# Fitting a helical minibinder to an NlpC/P60 protein

A tyrosine sits on a loop of our target, an NlpC/P60 family protein from Micrococcaceae, offering a ring to pack against and a hydroxyl to hydrogen bond with. Facing it is a 93-residue minibinder. All structures and binding outcomes here are computed predictions, not measurements.

Target: MAPKPPKQTPKPKPKPAPESVTPQSSRSYNAAISWAHQIANDNSKGYIYGANGPSNYDCSSFTQTAYSKSGISLPRTSSAQYAAAPTKVPLSQLRRGDLVFSSSNGGRSFYHVAIYLGGGQVLHARNPSSGISVTPLSWVNNLHSSAGRY

Starting binder: QDRERRFLRKMQRLLRRAARMAGSSAESQQLLAQLQQHMMQMFRAFRRRMRGLSSEREQEELLENALQHMQWEYQDYQQRLRRARRRERRRRQ

The predicted pose of the binder on its target:
């Protein structure tokens, strides 16, 4: 006989994915992040300094192109992307779709930018040898204490 | 104020250091060749973008950004070279 399933209010499965909170393709980050994953999983795509696609990107052209898929216009360089972000947020309040930045001079300028995915992960165009990939946030060197939110 | 000369001077300095660090193995020589190729690609992109700028401020910002990326490429080379040498030592031990 099949045992009666235990009566439980199962703890809800982790509810980390509030995709319904943000509008889908308009100002949500879903299109940007979906595109970014497609590029990271495409072995014909890579990193070249100064490149703007469609086959190779640098860190800030990658974010610029990704966010254009969500209707969000980013300026070309990492430093400009930080400066133009309407909201600066502390790293303790990072949300999926925030941009995190690297600086070696106390935030005067920024040499790297990555897309925060949630769960301590980022998606970024890194360098020619590593290409475009997801990594832990902890691998981002010289992480600036404020992220940019568009 | 030839920002191209400043770029090339740092590139030559780092490539000379990289060559001195490289061993004779095929893997270390491949890493060196990749670094050289990547820095030349970076120089070409830098020159193209520099020609589109007329502001001294923007030109200096582009140079600063390019030099930071060059330094990062060199540091990545150093890390990959160290890993390659650890693998070689393990194969001999």
């Amino acid at each position: 006989m099949a045992p009666k399933p235990p009566k439980q209010t199962p703890k809800p499965k982790p509810k980390p994915a509030p995709e319904s909170v943000t509008p889908q393709s308009s100002r949500s980050y879903n299109a940007a992040i979906s595109w970014a994953h497609q590029i990271a999983n495409d072995n014909s795509k890579g990193y070249i300094y100064g490149a703007n696609g469609p086959s190779n990107y640098d860190c800030s052209s990658f974010t610029q192109t990704a966010y254009s898929k969500s209707g969000i216009s980013l300026p070309r360089t990492s430093s400009a992307q930080y400066a133009a972000a309407p909201t600066k947020v502390p790293l303790s309040q990072l949300r999926r779709g925030d941009l995190v930045f690297s600086s070696s001079n106390g935030g005067r300028s920024f040499y790297h930018v990555a897309i925060y995915l949630g769960g301590g992960q980022v998606l970024h165009a890194r360098n020619p040898s590593s290409g475009i990939s997801v990594t832990p946030l902890s691998w981002v060197n010289n992480l600036h204490s404020s992220a940019g939110r568009y | 104020q030839d920002r191209e000369r400043r770029f090339l001077r740092k590139m030559q300095r780092l490539l000379r250091r990289a060559a001195r660090m490289a061993g004779s193995s095929a893997e270390s020589q491949q890493l060196l060749a990749q670094l050289q190729q990547h820095m030349m690609q970076m120089f070409r992109a830098f020159r193209r973008r520099m020609r589109g700028l007329s502001s001294e401020r923007e030109q200096e910002e582009l140079l600063e950004n390019a030099l930071q990326h060059m330094q990062w490429e060199y540091q990545d080379y150093q890390q990959r070279l160290r890993r390659a040498r650890r693998r070689e030592r393990r194969r001999r031990q």

That tyrosine is target Y49. The binder meets the site with helix 2, which includes positions 34 to 49, and helix 3, which includes positions 62 to 83. Each design is built on, and compared with, the best so far: the baseline.

## E to Q at position 73

Binder E73 rests against target P128. What happens without its charge? The design ranks lower and is dropped. The binder gets no reliable placement, so contacts cannot say why.

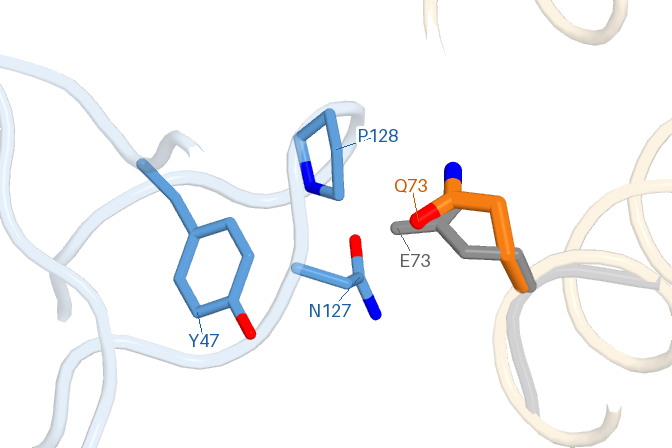
E (gray) to Q (orange) at position 73, overlaid on the earlier pose, with target Y47, N127 and P128 (blue). Each close-up shows one of several predicted models, with close polar atoms joined by dashes; the text follows the consensus of the predictions, so the two can differ.

## W to D at position 72

Binder W72 lies against target Y111 and H112. Can a small acid replace this large ring? The calculation favors it, making this the baseline. D72 touches and hydrogen bonds to target Y111 and N141, suggesting that polar partners matter more here than bulk.

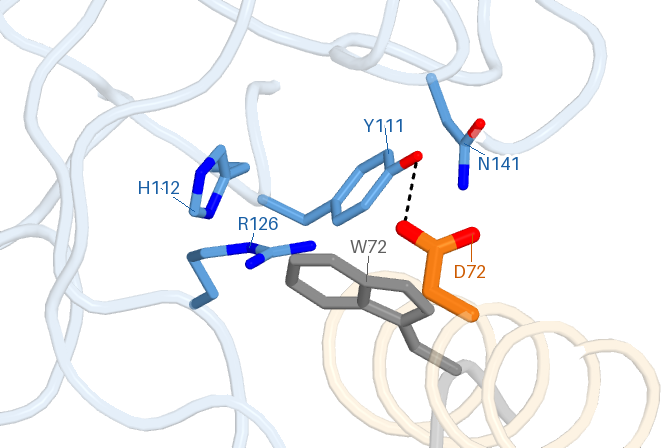
W to D at position 72, with target Y111, H112, R126 and N141.

## E to Q at position 73, alongside D72

Binder E73 still touches target P128. How does glutamine fare with a different neighbor? The ranking hardly moves, and E73 stays. Q73 keeps the proline contact, while binder Q68 gains a hydrogen bond to the target's S104 backbone. A substitution's effect can depend on its background.

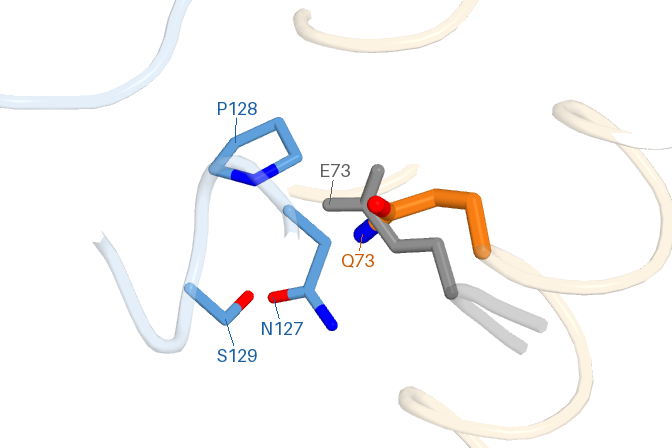
E to Q at position 73, with target N127, P128 and S129.

## Q to N at position 34, Q to D at position 68

Binder Q34 has no lasting target contact, and Q68 leans on target Y111. What does shortening both do? The predicted effect is positive, and both join the baseline. D68 stays against Y111 and hydrogen bonds to target S104, though binder E64 loses its bond to target N105. With N34 still unengaged, D68 is the likelier cause, but neither is tested alone.

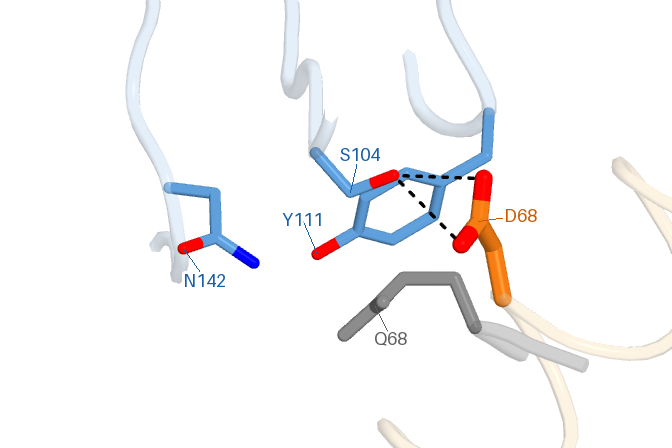
Q to D at position 68, with target S104, Y111 and N142.

## L to T at position 62, D to Y at position 76

Binder L62 grazes target Y49, and D76 forms a salt bridge with target R126. How do threonine and tyrosine compare? They rank far lower and are discarded. No dependable complex emerges. Losing the charge pair is a plausible cause, though either substitution could contribute.

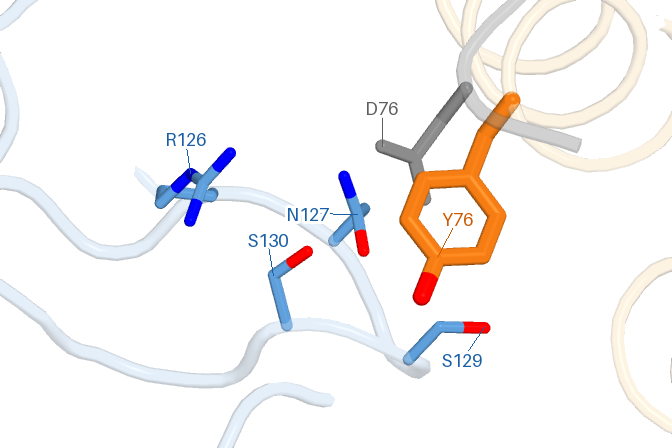
D to Y at position 76, with target R126, N127, S129 and S130.

## E to K at position 73

Binder E73 now only brushes target N127, P128 and S129. What if its charge is reversed? The calculation strongly disfavors this, so E73 remains. The binder's placement becomes uncertain; perhaps nearby target R126 repels the lysine.

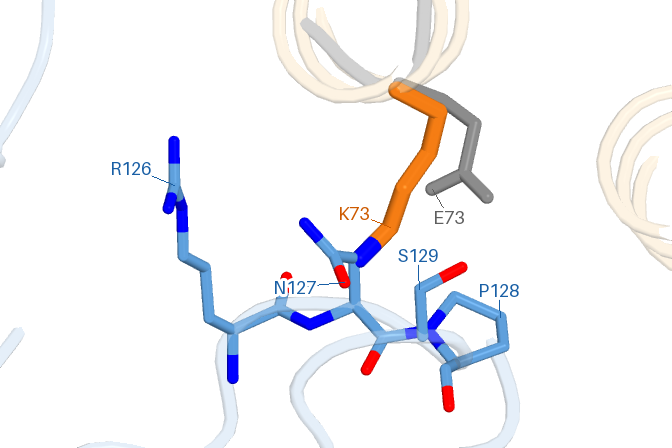
E to K at position 73, overlaid on the earlier pose, with target R126, N127, P128 and S129.

## H to D at position 69

Binder H69 touches target Y49 and Y111 and hydrogen bonds to the Y111 backbone. Does aspartate suit this spot? The predicted effect is strongly negative, and H69 stays. No trustworthy pose results, probably because aspartate cannot reproduce the ring's packing and hydrogen bonding.

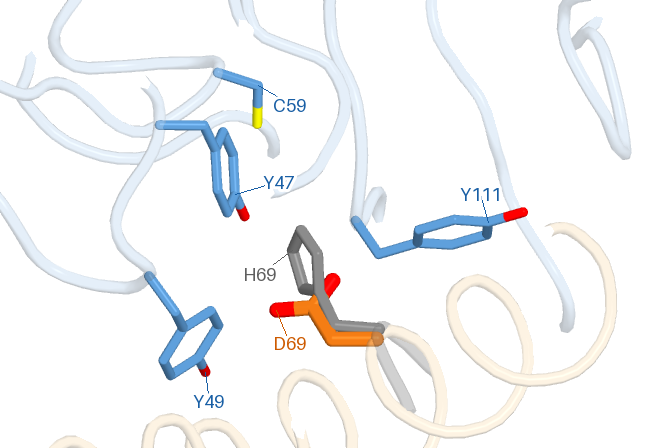
H to D at position 69, overlaid on the earlier pose, with target Y47, Y49, C59 and Y111.

## A to L at position 66, D to R at position 72

The backbone of binder A66 hydrogen bonds to target Y49, while D72 touches target Y111 and bonds to N141. What do larger side chains bring? The design ranks far lower and is set aside. It has no convincing placement. Arginine may be too long, or too positive near target R126, but leucine could share the blame.

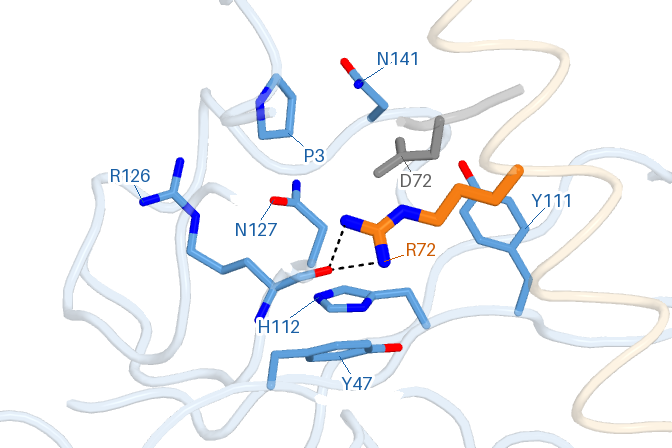
D to R at position 72, with target residues including Y111, H112, R126 and N141.

## A to M at position 45, R to S at position 49

Binder A45 meets target Y49, and binder R49 meets target G50. Suppose one grows while the other shrinks? The pair is heavily disfavored, and neither is kept. M45 reaches target I48, Y49 and A51, while S49 skims G50. On helix 3, however, Q75 loses its hydrogen bond to target N141 and D76 its bridge to R126, which may outweigh the added packing.

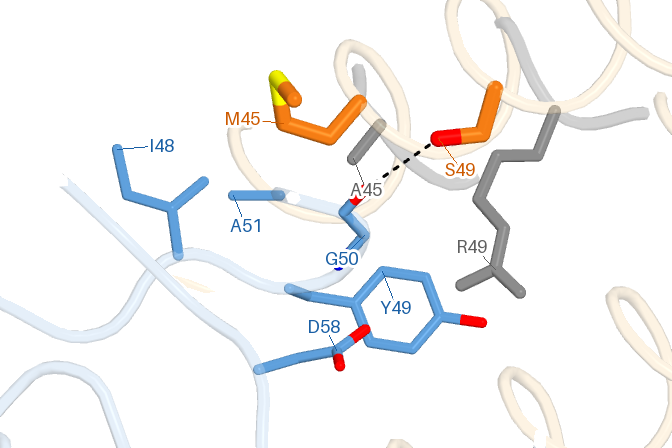
A to M at position 45 and R to S at position 49, with target I48, Y49, G50, A51 and D58.

## D to Y at position 76

Binder D76 pairs with target R126. What does tyrosine do on its own? It ranks far lower, so D76 stays. Again the binder cannot be placed reliably. This substitution suffices for a large drop without T62, pointing to the salt bridge, though bulk may also matter.

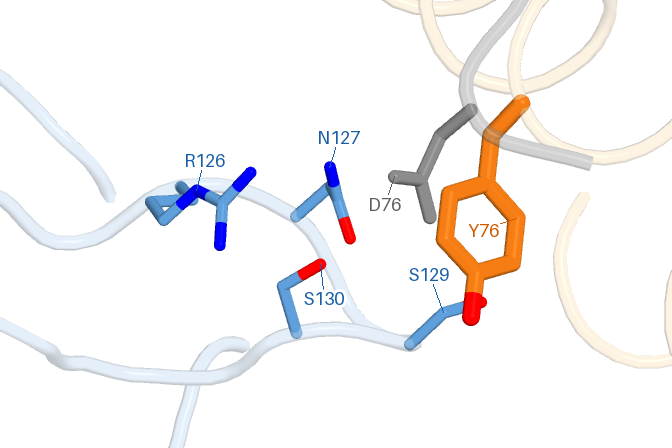
D to Y at position 76, with target R126, N127, S129 and S130.

## A to L at position 66

Binder A66 bonds to target Y49 through its backbone. How does leucine fare alone? The predicted effect is negative, and alanine is retained. L66 presses against Y49, but the backbone bond disappears, as does binder N65's bond to that tyrosine, amid gains and losses elsewhere. Leucine may crowd the ring. The steeper fall when paired with R72 suggests that arginine adds its own harm.

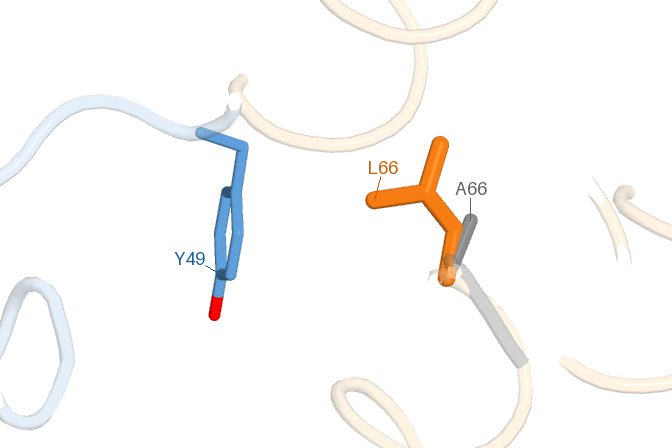
A to L at position 66, with the old binder overlaid on the new pose beside target Y49.

## H to L at position 38

Binder H38 sits against target P128 and S129. Will a purely hydrophobic side chain serve? The calculation strongly disfavors it, leaving the baseline unchanged. No clear pose is found; this stretch of loop may need a polar partner.

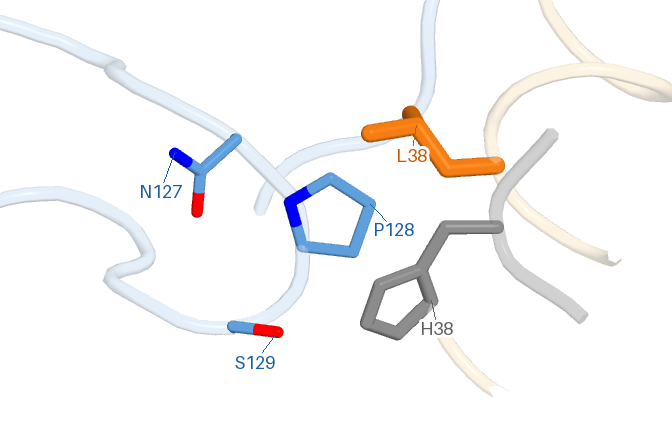
H to L at position 38, with target N127, P128 and S129.

## M to L at position 42

Binder M42 lies against target Y49. What does leucine do here? It ranks higher and enters the baseline. L42 keeps the tyrosine contact, binder H38 and D76 gain hydrogen bonds to target S129 and N127 respectively, and D72 settles against target N141. The less flexible leucine may seat the helices better.

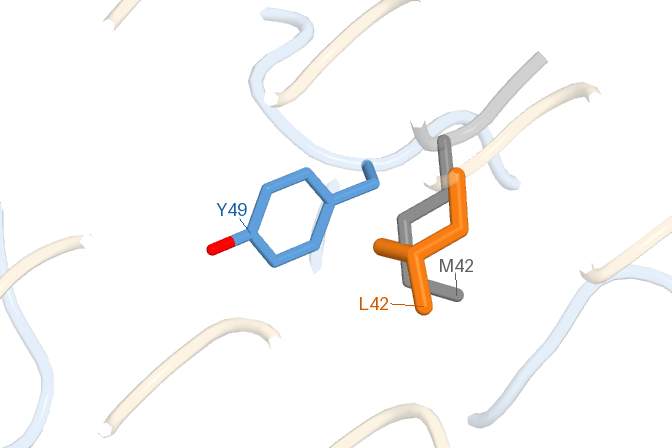
M to L at position 42, with target Y49.

## L to N at position 42, D to N at position 76

Binder L42 contacts target Y49, while D76 engages target R126 and N127. Can asparagine fill both roles? The predicted effect is sharply negative, and both substitutions are dropped. The binder shifts: N42 moves to target P128 and the S129 backbone, N76 hardly reaches R126 or N141, and binder H69 stops packing against target Y111. Losing either the hydrophobic contact or the charge could be responsible.

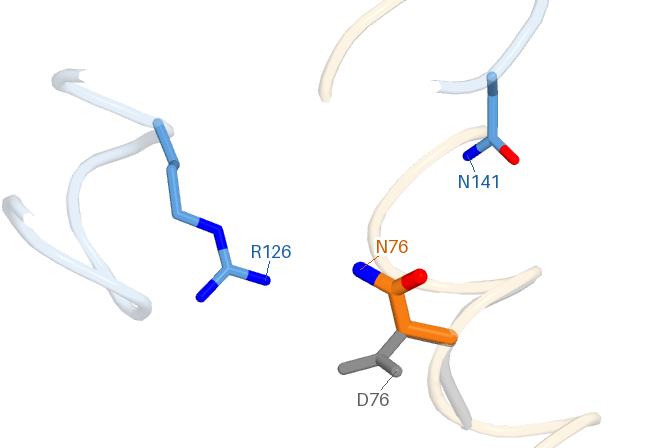
D to N at position 76, with the old binder overlaid on the new pose beside target R126 and N141.

## R to V at position 49

Binder R49 rests on target G50. Does its long, charged side chain matter? The design ranks about level, so the baseline stands. V49 makes only glancing contact with G50, suggesting that arginine contributes little overall.

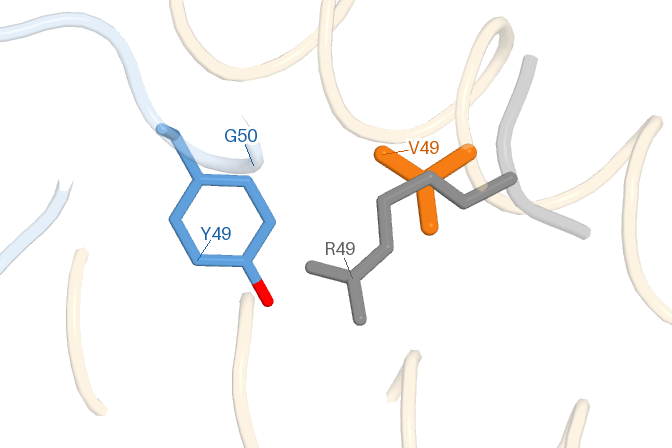
R to V at binder position 49, with target Y49 and G50.

## H to D at position 38, R to L at position 49

Binder H38 touches target P128 and S129 and hydrogen bonds to the serine; R49 still meets target G50. What follows from changing both? The calculation favors the pair, and both are kept. D38 preserves those contacts and adds a bond to the S129 backbone, while binder L49 lies against target Y49. Binder Q41, E73 and Q75 also gain packing. Both new side chains seem suited to their partners, but their contributions cannot be separated.

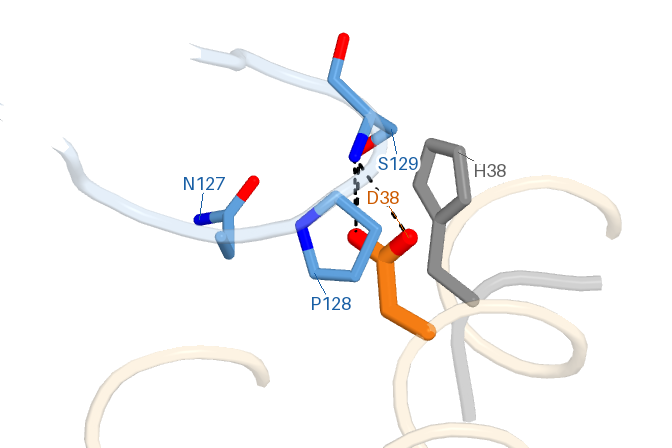
H to D at position 38, with target N127, P128 and S129.

## What the target asks of a binder

This last design is the best overall, ranking far above the start with a confidently predicted interface. It carries N34, D38, L42, L49, D68 and D72.

Final binder: QDRERRFLRKMQRLLRRAARMAGSSAESQQLLANLQQDMMQLFRAFRRLMRGLSSEREQEELLENALDHMQDEYQDYQQRLRRARRRERRRRQ

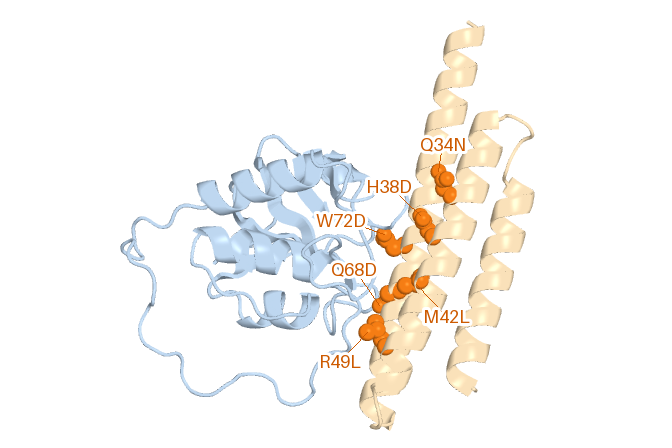
The final complex, with the target pale blue, the binder pale orange and side chains changed from the start as orange spheres.

Around target Y49, the predictions favor compact hydrophobic packing: leucine at binder position 42, accompanied by A45, L49 and L62, with N65 and a small A66 supplying hydrogen bonds. They favor keeping histidine at 69, where it spans target Y49 and Y111.

Elsewhere they favor short, polar side chains, especially aspartate: at 76 for target R126, and at 72 for target Y111 and N141. Aspartates at 68, facing target S104, and at 38, facing S129, fit the pattern, though each is supported only as part of a pair.

The predictions argue against leucine at 38 or 66, aspartate at 69, lysine at 73 and tyrosine at 76, and against extra packing that comes at the expense of the polar contacts along helix 3.